Antibody recognition of a helical surface on a PIN domain protein

A tryptophan on one of the target's helices is the landmark of this site, and both chains of the starting antibody Fv lie against it. The target is a PIN domain-containing protein from Actinomycetes. All structures and outcomes here are computed, so each verdict reflects a predicted interface rather than a measurement.

Target sequence: MSGTWVLDSEALSLYLRGDRAMTARLAVASKRDVRVITSAATIVEADPQGAHTARLAWALSRLVVEPVTKETAKEAITRMKDSGRTGGHKYALDAIVAATARAAQPPVTVLTSDLDDLKPLCGKQVEVRQV

Starting design: VH: EVQLVESGGGLVQPGGSLRLSCAASGFTFSNSLAHWVRQAPGKGLEWVGWISLSSGATDYADSVKGRFTISADTSKNTAYLQMNSLRAEDTAVYYCARQYLKKFYWGQGTLVTVSS VL: DIQMTQSPSSLSASVGDRVTITCRASQDIGLELAWYQQKPGKAPKLLIYSADTLQSGVPSRFSGSGSGTDFTLTISSLQPEDFATYYCQQSFEPRLTFGQGTKVEIK

Here is the predicted structure of the unmutated complex.
């Protein structure tokens, strides 16, 4: 296994909209046998209105959707504490993405539009790449 | 091992109805799609429609939209194709296929003949 | 819908021949192309997905190439069990489409 790529909500949203760069990235992942995953929690933020349609269903059928377990939630709490991101619930979804990434088969890369939020939550063992 | 078994095919008169089933074993991914694809005698493959096993979202080919309905019972790991207002041109072997990630898994097909 | 055009519609070949089948998409589909083999009375069998990735259990004499709009299936040395009809299929958009098929027959 050549590793894991994790899509946060913005990366997933780009894929839903058919963004050319994101589509090309996933084609590369397919060729390199990279496992592409997203958290079930990410779906909530990627398409809050009106894309529970055929397009979303099709996109999700092409990804591994990881559940949010009790262990994922506990790790997310730890990641918020250890990175100093404890103010309110602002970081909860990003922390769940980070926890999902930290549990995945390495090497792990998180694809996100916001390096500043995801890098501290993910820690050094997870690469974070802007999309 | 993935196995898909279609059933419910047979002879039906124009204007009639028929319901096909596709039971799967060895395949339980909830965010997969179930497709129906048909092949008229001596012809190529024609996509009919699909359903998402997780959300129930569907889509259909224009040639069958309004006449065919795809549904699923996830507790039985089974997809269904309800065919109404059948026409002679609907005569075909109907295959189900399950799609997860980049791969498709196919059943053996069931023959539907629409003839007076 | 994305139209898939295969060429040729049929061909005759001998065991040991190199066989090439082409598929053209009506728009850029990247690498979202699969090749299937179908024998009479049987379901289509997946050979290649993502344009060039061989499905597990498929002999290495089968290969795929191409990207964008032009794709090729090659059988490097035709075997008796390879006489069949071959289809390309795009999965770039959810509404799947197939090429019309290429029948490979014994010369």
């Amino acid at each position: 296994m050549s590793g894991t790529w994790v899509l946060d909500s913005e990366a997933l949203s780009l894929y839903l909209r058919g963004d050319r760069a994101m589509t090309a990235r996933l084609a590369v992942a397919s060729k390199r046998d990279v496992r592409v995953i997203t958290s079930a929690a990410t779906i909530v933020e990627a398409d809050p209105q009106g894309a529970h349609t055929a397009r979303l269903a099709w996109a999700l059928s092409r990804l591994v959707v990881e559940p949010v377990t009790k262990e994922t939630a506990k790790e997310a709490i730890t990641r918020m504490k250890d990175s100093g991101r404890t103010g309110g619930h602002k970081y909860a979804l990003d922390a769940i993405v980070a926890a999902t990434a930290r549990a995945a088969q390495p090497p792990v890369t998180v694809l996100t539009s916001d390096l500043d939020d995801l890098k501290p939550l993910c820690g050094k063992q997870v690469e974070v790449r802007q999309v | 091992e993935v196995q898909l078994v279609e059933s419910g095919g047979g002879l039906v008169q124009p204007g009639g109805s028929l319901r096909l089933s596709c039971a799967a074993s060895g395949f339980t991914f909830s965010n997969s799609l179930a497709h129906w694809v048909r092949q008229a005698p001596g012809k190529g493959l024609e996509w009919v429609g699909w359903i998402s096993l997780s959300s129930g979202a569907t889509d259909y080919a224009d040639s069958v939209k309004g006449r065919f309905t795809i549904s699923a019972d996830t507790s039985k790991n089974t997809a269904y194709l309800q065919m109404n207002s059948l026409r002679a041109e609907d005569t075909a072997v109907y295959y189900c296929a399950r799609q997860y990630l980049k791969k498709f898994y196919w059943g053996q097909g069931t023959l539907v003949t629409v003839s007076s | 819908d994305i139209q898939m055009t295969q060429s040729p519609s049929s061909l005759s070949a001998s065991v040991g021949d190199r066989v090439t089948i082409t598929c053209r998409a009506s728009q850029d589909i990247g690498l979202e192309l699969a090749w299937y083999q179908q024998k009479p009375g049987k379901a289509p069998k997946l050979l290649i997905y993502s344009a060039d990735t061989l499905q597990s259990g498929v002999p290495s004499r089968f290969s795929g190439s191409g990207s964008g709009t032009d794709f090729t299936l090659t059988i490097s040395s035709l075997q008796p069990e390879d006489f069949a009809t071959y289809y390309c299929q795009q999965s770039f958009e959810p509404r799947l489409t197939f090429g019309q098929g290429t029948k490979v027959e014994i010369k």

Antibody residues carry H: or L: for the heavy or light chain and are numbered sequentially along each, while target residues have no prefix. At the start, H:Leu33 and L:Pro94 rest on Trp58, and H:Leu101 forms a main-chain hydrogen bond with Ser61. Salt bridges join L:Glu32 to Arg62 and L:Asp52 to Lys31. Each candidate is built from and compared with the working design, the best one so far.

1. Tyrosine in place of H:Asn31, with isoleucine in place of L:Leu31, is predicted to improve binding. The asparagine hydrogen-bonds to the backbone of Leu60 and Leu63. The tyrosine instead lies against Ile43, Leu60 and Val65, and its main chain bonds to that of Ser61. An aromatic ring plausibly covers this nonpolar patch better than a small amide. L:Ile31 keeps the contact with Lys31, while L:Ser50 loses its hydrogen bond to Ser30. The two changes share the credit and enter the working design.

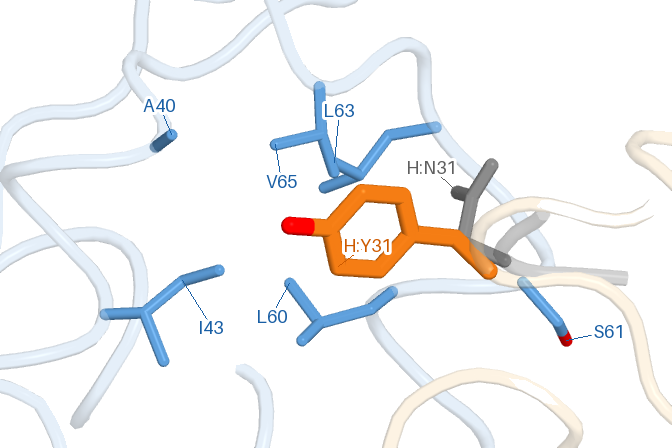
Tyrosine (orange) in place of H:Asn31 (gray), with target residues including Ile43, Leu60 and Val65 in blue. The close-ups each come from a single predicted structure, whose polar contacts are dashed; a bond that most other predictions lack is treated as absent in the text.

2. A candidate with isoleucine in place of both H:Tyr100 and H:Leu101, and methionine in place of L:Glu32, underperforms severely in silico. It cannot be placed reliably on the target, so only the old contacts offer clues. H:Tyr100 is marginal, but H:Leu101 fits against Arg62 and Leu63, and neutral methionine cannot keep the salt bridge to Arg62. Disturbing two partners of one arginine may be the cause.

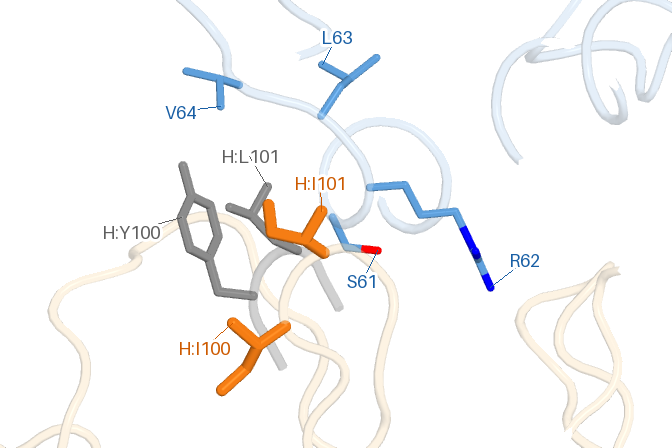
Isoleucine in place of H:Tyr100 and H:Leu101, beside Ser61, Arg62, Leu63 and Val64.

3. Tyrosine in place of H:Phe104 leaves predicted binding essentially unchanged. The phenylalanine has no consistent contact, and the tyrosine only grazes Trp58. H:Gln99 gains a hydrogen bond to Ser61 without evident benefit, and the change is not kept.

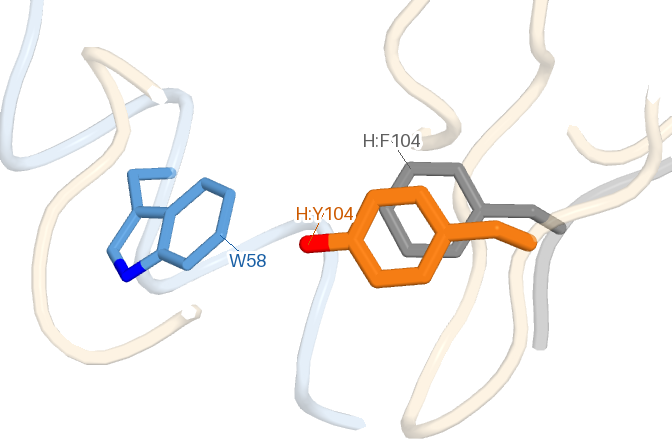
Tyrosine in place of H:Phe104, near Trp58.

4. Lysine in place of H:Leu101 and glutamate in place of L:Ser91 are predicted to destabilize the complex greatly. No dependable binding geometry emerges. Lysine would bring a positive charge to where leucine meets the positive Arg62, and glutamate would put a larger, charged group where serine skims Trp58 and Arg62. Either could be costly.

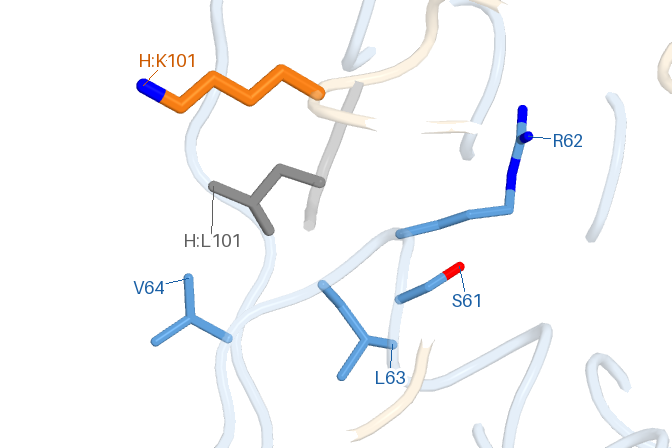
Lysine in place of H:Leu101, along the stretch from Ser61 to Val64.

5. With histidine in place of H:Leu33 and glycine in place of L:Ile31, the candidate underperforms by a wide margin in silico. Its position on the target is uncertain. Histidine is probably too polar or the wrong shape to reproduce leucine's fit against Trp58 and Ser61, and glycine has no side chain to lay against Lys31.

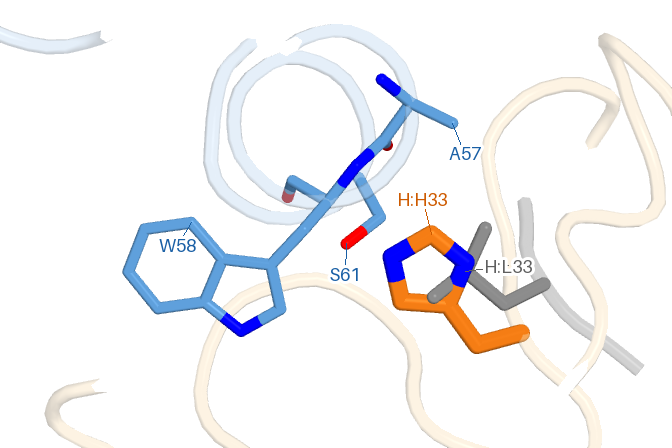
Histidine in place of H:Leu33, with Ala57, Trp58 and Ser61.

6. Alanine in place of H:Tyr31, together with methionine in place of L:Ser91, is predicted to diminish binding. Alanine merely brushes Leu60 and Ser61, giving up the ring's cover of Ile43, Leu60 and Val65. Methionine engages Trp58 and Arg62 as faintly as serine does. The uncovered patch seems the likelier cause, and a new contact between L:Glu32 and Ala27 does not compensate.

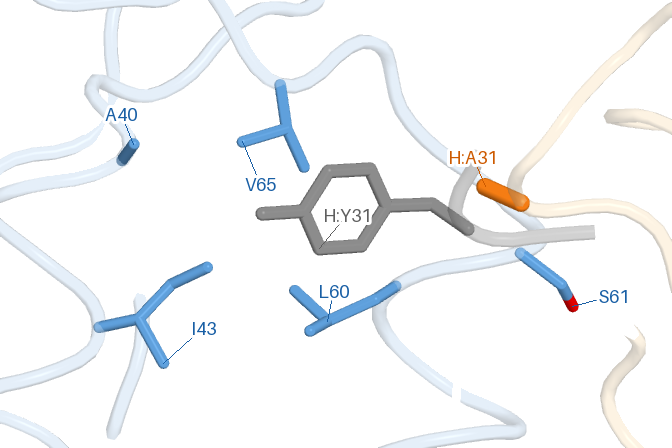
Alanine in place of H:Tyr31, with Ile43, Leu60, Ser61 and Val65.

7. Arginine in place of H:Tyr31, isoleucine in place of H:Leu101 and glycine in place of L:Ser50 are predicted to impair binding sharply. The modelled arrangement is unreliable. Arginine would bring charge to a nonpolar patch, and isoleucine, which branches next to the backbone, might disturb the main-chain bond to Ser61. The serine has only a glancing contact with Ser30 to lose.

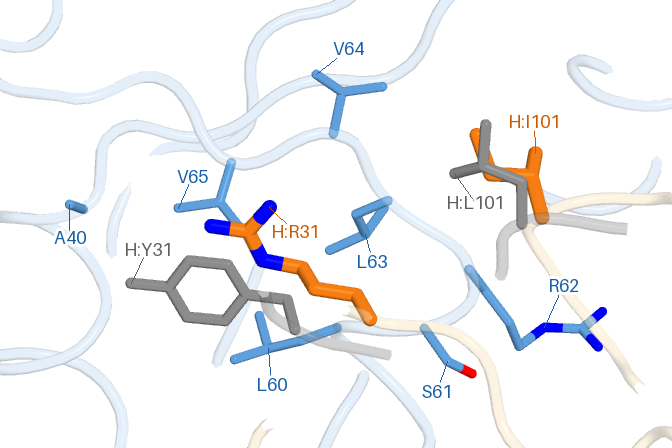
Arginine in place of H:Tyr31 and isoleucine in place of H:Leu101, along Leu60 to Val65.

8. Methionine in place of H:Tyr31 and tyrosine in place of H:Gln99 give a candidate that greatly underperforms in silico. Its contacts cannot be read with confidence. Methionine is nonpolar but lacks the ring's flat face, and tyrosine may be too bulky where glutamine just reaches Trp58, Ser61 and Arg62.

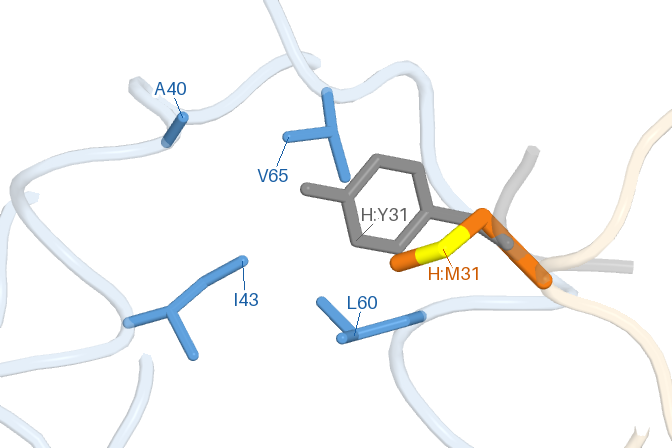
Methionine in place of H:Tyr31, with Ala40, Ile43, Leu60 and Val65.

9. Arginine in place of H:Tyr31, asparagine in place of H:Leu101 and serine in place of L:Pro94 are predicted to destabilize the complex severely. No trustworthy placement results. All three put a strongly polar group at a packing position, so contact with the Leu60 patch, Leu63 and Trp58 may weaken together.

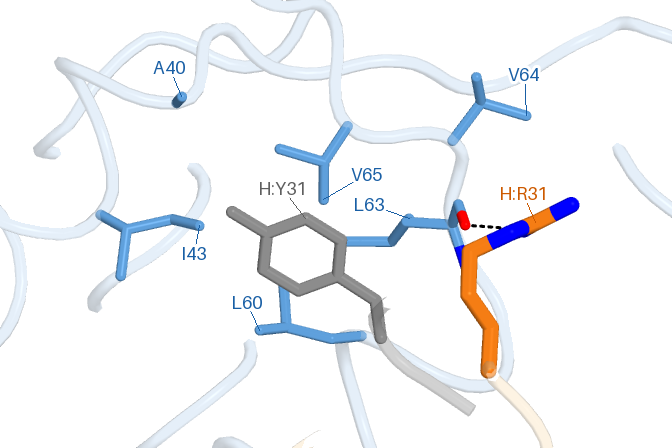
Arginine in place of H:Tyr31, with Ile43, Leu60, Leu63 and Val65.

10. Combining isoleucine in place of H:Ser32, phenylalanine in place of L:Glu32 and asparagine in place of L:Ser50 is predicted to diminish binding greatly. The binding mode is unresolved. Phenylalanine cannot pair with the charge of Arg62, and larger side chains may crowd the spots where the serines lightly meet Ser61 and Ser30.

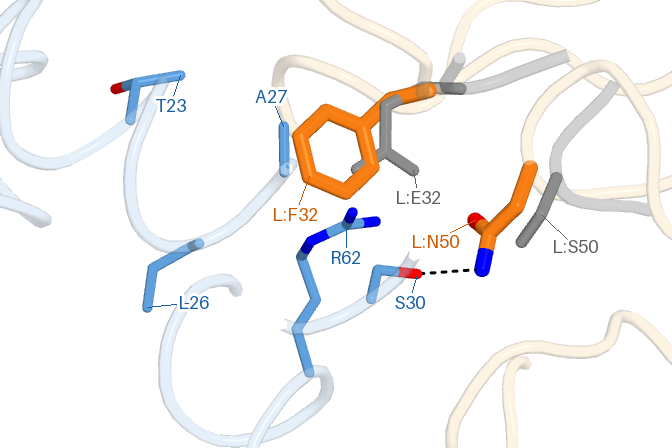
Phenylalanine in place of L:Glu32 and asparagine in place of L:Ser50, with Ala27, Ser30 and Arg62.

11. A candidate carrying alanine in place of H:Leu33, arginine in place of H:Ser52 and proline in place of H:Leu101 underperforms heavily in silico. It finds no convincing orientation. Alanine would offer Trp58 little surface, and arginine adds bulk near Ala57. Proline constrains the backbone and lacks an amide hydrogen, which could upset the pairing with Ser61.

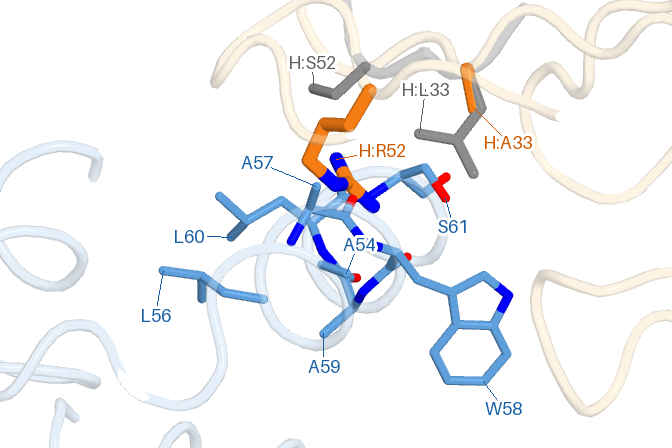
Arginine in place of H:Ser52 and alanine in place of H:Leu33, overlaid on the working design's pose near Ala57, Trp58 and Ser61.

12. Methionine in place of H:Trp50, valine in place of H:Tyr100 and tyrosine in place of L:Glu32 are predicted to impair binding severely. The new contacts are uncertain. Likely costs are the loss of the broad indole over Ala54 and Ala57 and of the negative charge facing Arg62.

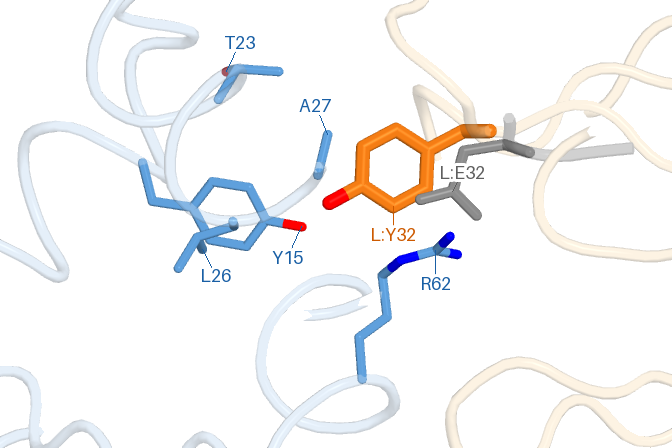
Tyrosine in place of L:Glu32, with Thr23, Leu26, Ala27 and Arg62.

13. With valine in place of L:Leu96, the candidate outperforms the working design in silico. Neither side chain makes lasting contact with the target, so the effect is presumably indirect. H:Gln99 gains a hydrogen bond to Ser61, but that bond also appears in candidate 3 without benefit, so the contacts do not fully explain the result. The valine is carried forward.

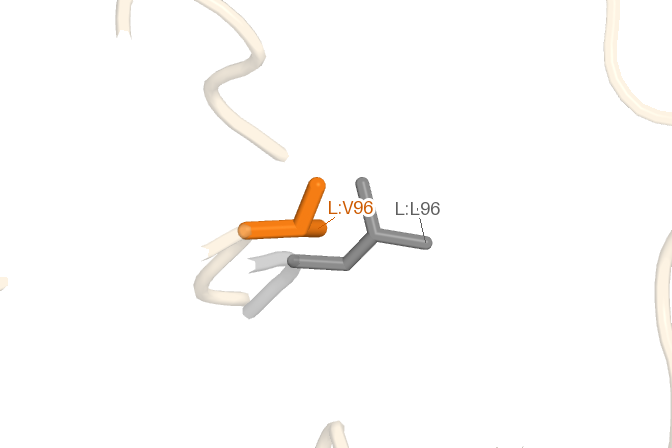
Valine in place of L:Leu96, with no target residue near enough to draw.

14. Isoleucine in place of L:Thr53 and tyrosine in place of L:Ser91 are predicted to diminish binding. Isoleucine reaches Lys31, where threonine has no regular contact. The tyrosine forms a backbone hydrogen bond with Arg62, and H:Leu33 picks up Ala57. However, H:Gln99 loses its bond to Ser61 and L:Pro94 its contact with Arg55, which suggests that the additions come at the expense of the existing fit.

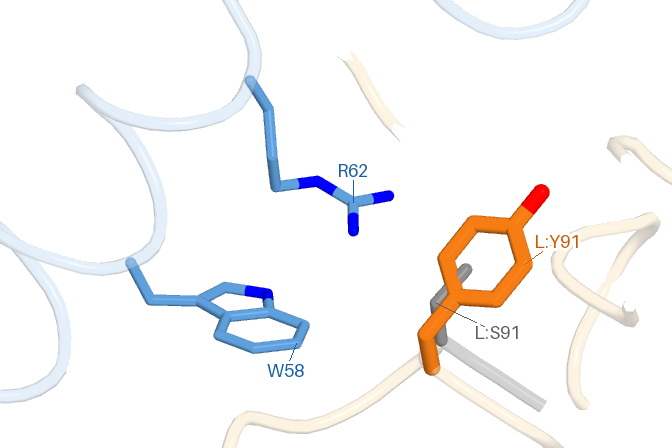
Tyrosine in place of L:Ser91, with Trp58 and Arg62.

15. Tyrosine in place of L:Ser91, on its own, underperforms in silico. The bond with Arg62 again appears, and the bond from H:Gln99 to Ser61 again vanishes. The tyrosine is therefore enough to cause a setback, perhaps because its bulk displaces the neighbouring heavy-chain loop.

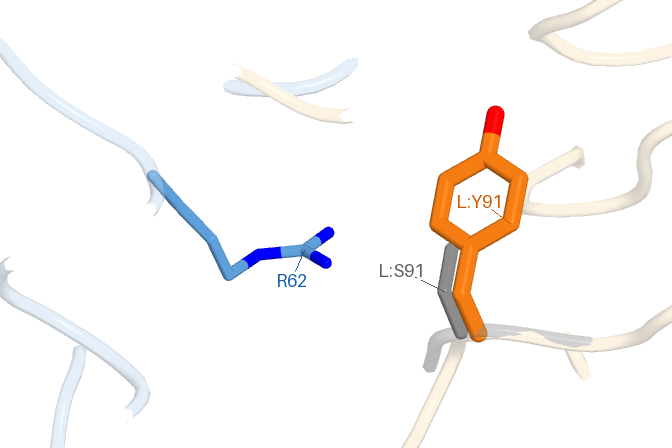
Tyrosine in place of L:Ser91, beside Arg62.

16. Valine in place of H:Ala57, tyrosine in place of H:Phe104 and isoleucine in place of L:Gly30 are predicted to boost binding. Valine extends alanine's contact with Thr53 to the target's Ala54 and Ala57. Isoleucine settles against Arg20, Thr23 and Ala24, where glycine has no consistent partner. H:Tyr104, like the phenylalanine, stays largely clear of the target. Added nonpolar contact along two helical stretches is a plausible explanation, though neither addition is tested alone. All three changes join the working design.

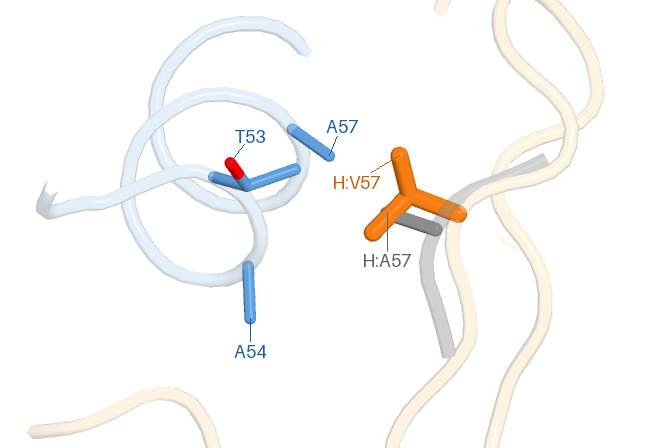
Valine in place of H:Ala57, with the target's Thr53, Ala54 and Ala57.

17. Lysine in place of H:Leu33, tyrosine in place of L:Glu32 and glutamate in place of L:Asp52 are predicted to destabilize the complex greatly. The antibody cannot be positioned with confidence. Lysine would put charge against Trp58, and tyrosine removes the acidic partner of Arg62. Both seem more disruptive than lengthening the acid that pairs with Lys31.

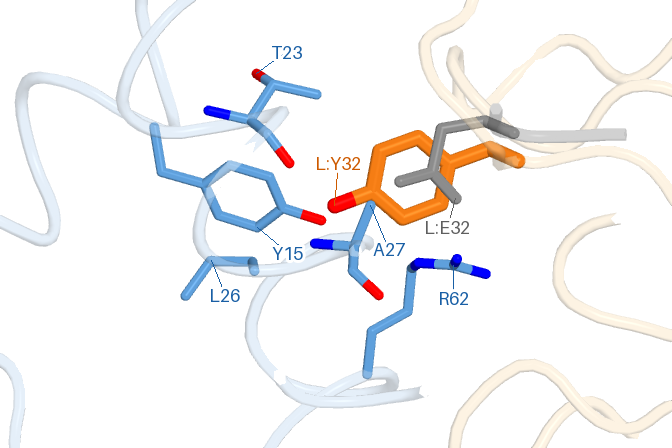
Tyrosine in place of L:Glu32, overlaid on the working design's pose near Thr23, Ala27 and Arg62.

The best design is candidate 16, which far outperforms the start in silico and has a confidently predicted interface. It carries H:Tyr31, H:Val57, H:Tyr104, L:Ile30, L:Ile31 and L:Val96.

Final design: VH: EVQLVESGGGLVQPGGSLRLSCAASGFTFSYSLAHWVRQAPGKGLEWVGWISLSSGVTDYADSVKGRFTISADTSKNTAYLQMNSLRAEDTAVYYCARQYLKKYYWGQGTLVTVSS VL: DIQMTQSPSSLSASVGDRVTITCRASQDIIIELAWYQQKPGKAPKLLIYSADTLQSGVPSRFSGSGSGTDFTLTISSLQPEDFATYYCQQSFEPRVTFGQGTKVEIK

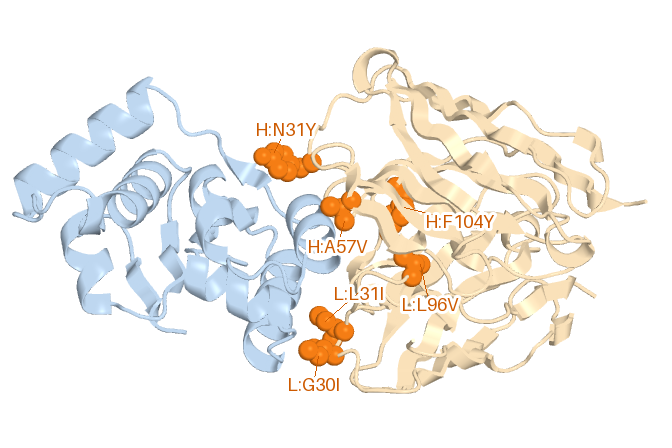
The whole final complex, with the target pale blue, the antibody pale orange and the side chains that differ from the start as orange spheres.

For this target, the predictions favor a nonpolar centre. H:Leu33, H:Trp50 and L:Pro94 surround Trp58, H:Leu101 lies along Arg62 to Val64, and the ring of H:Tyr31 covers Leu60 and Val65. Ser61 takes hydrogen bonds from H:Gln99 and the main chain of H:Leu101. Around this centre, the favored design has branched nonpolar side chains against the helices (H:Val57, L:Ile30 and L:Ile31) and acids opposite the basic residues, pairing L:Glu32 with Arg62, L:Asp52 with Lys31 and L:Asp28 with Arg20. Away from direct contact, L:Val96 is preferred to leucine.

The predictions argue directly against tyrosine in place of L:Ser91. They also disfavor removing the charge of L:Glu32 or replacing H:Tyr31, H:Leu33 or H:Leu101, whether with smaller, polar or differently shaped side chains, although that evidence comes only from candidates with several changes at once.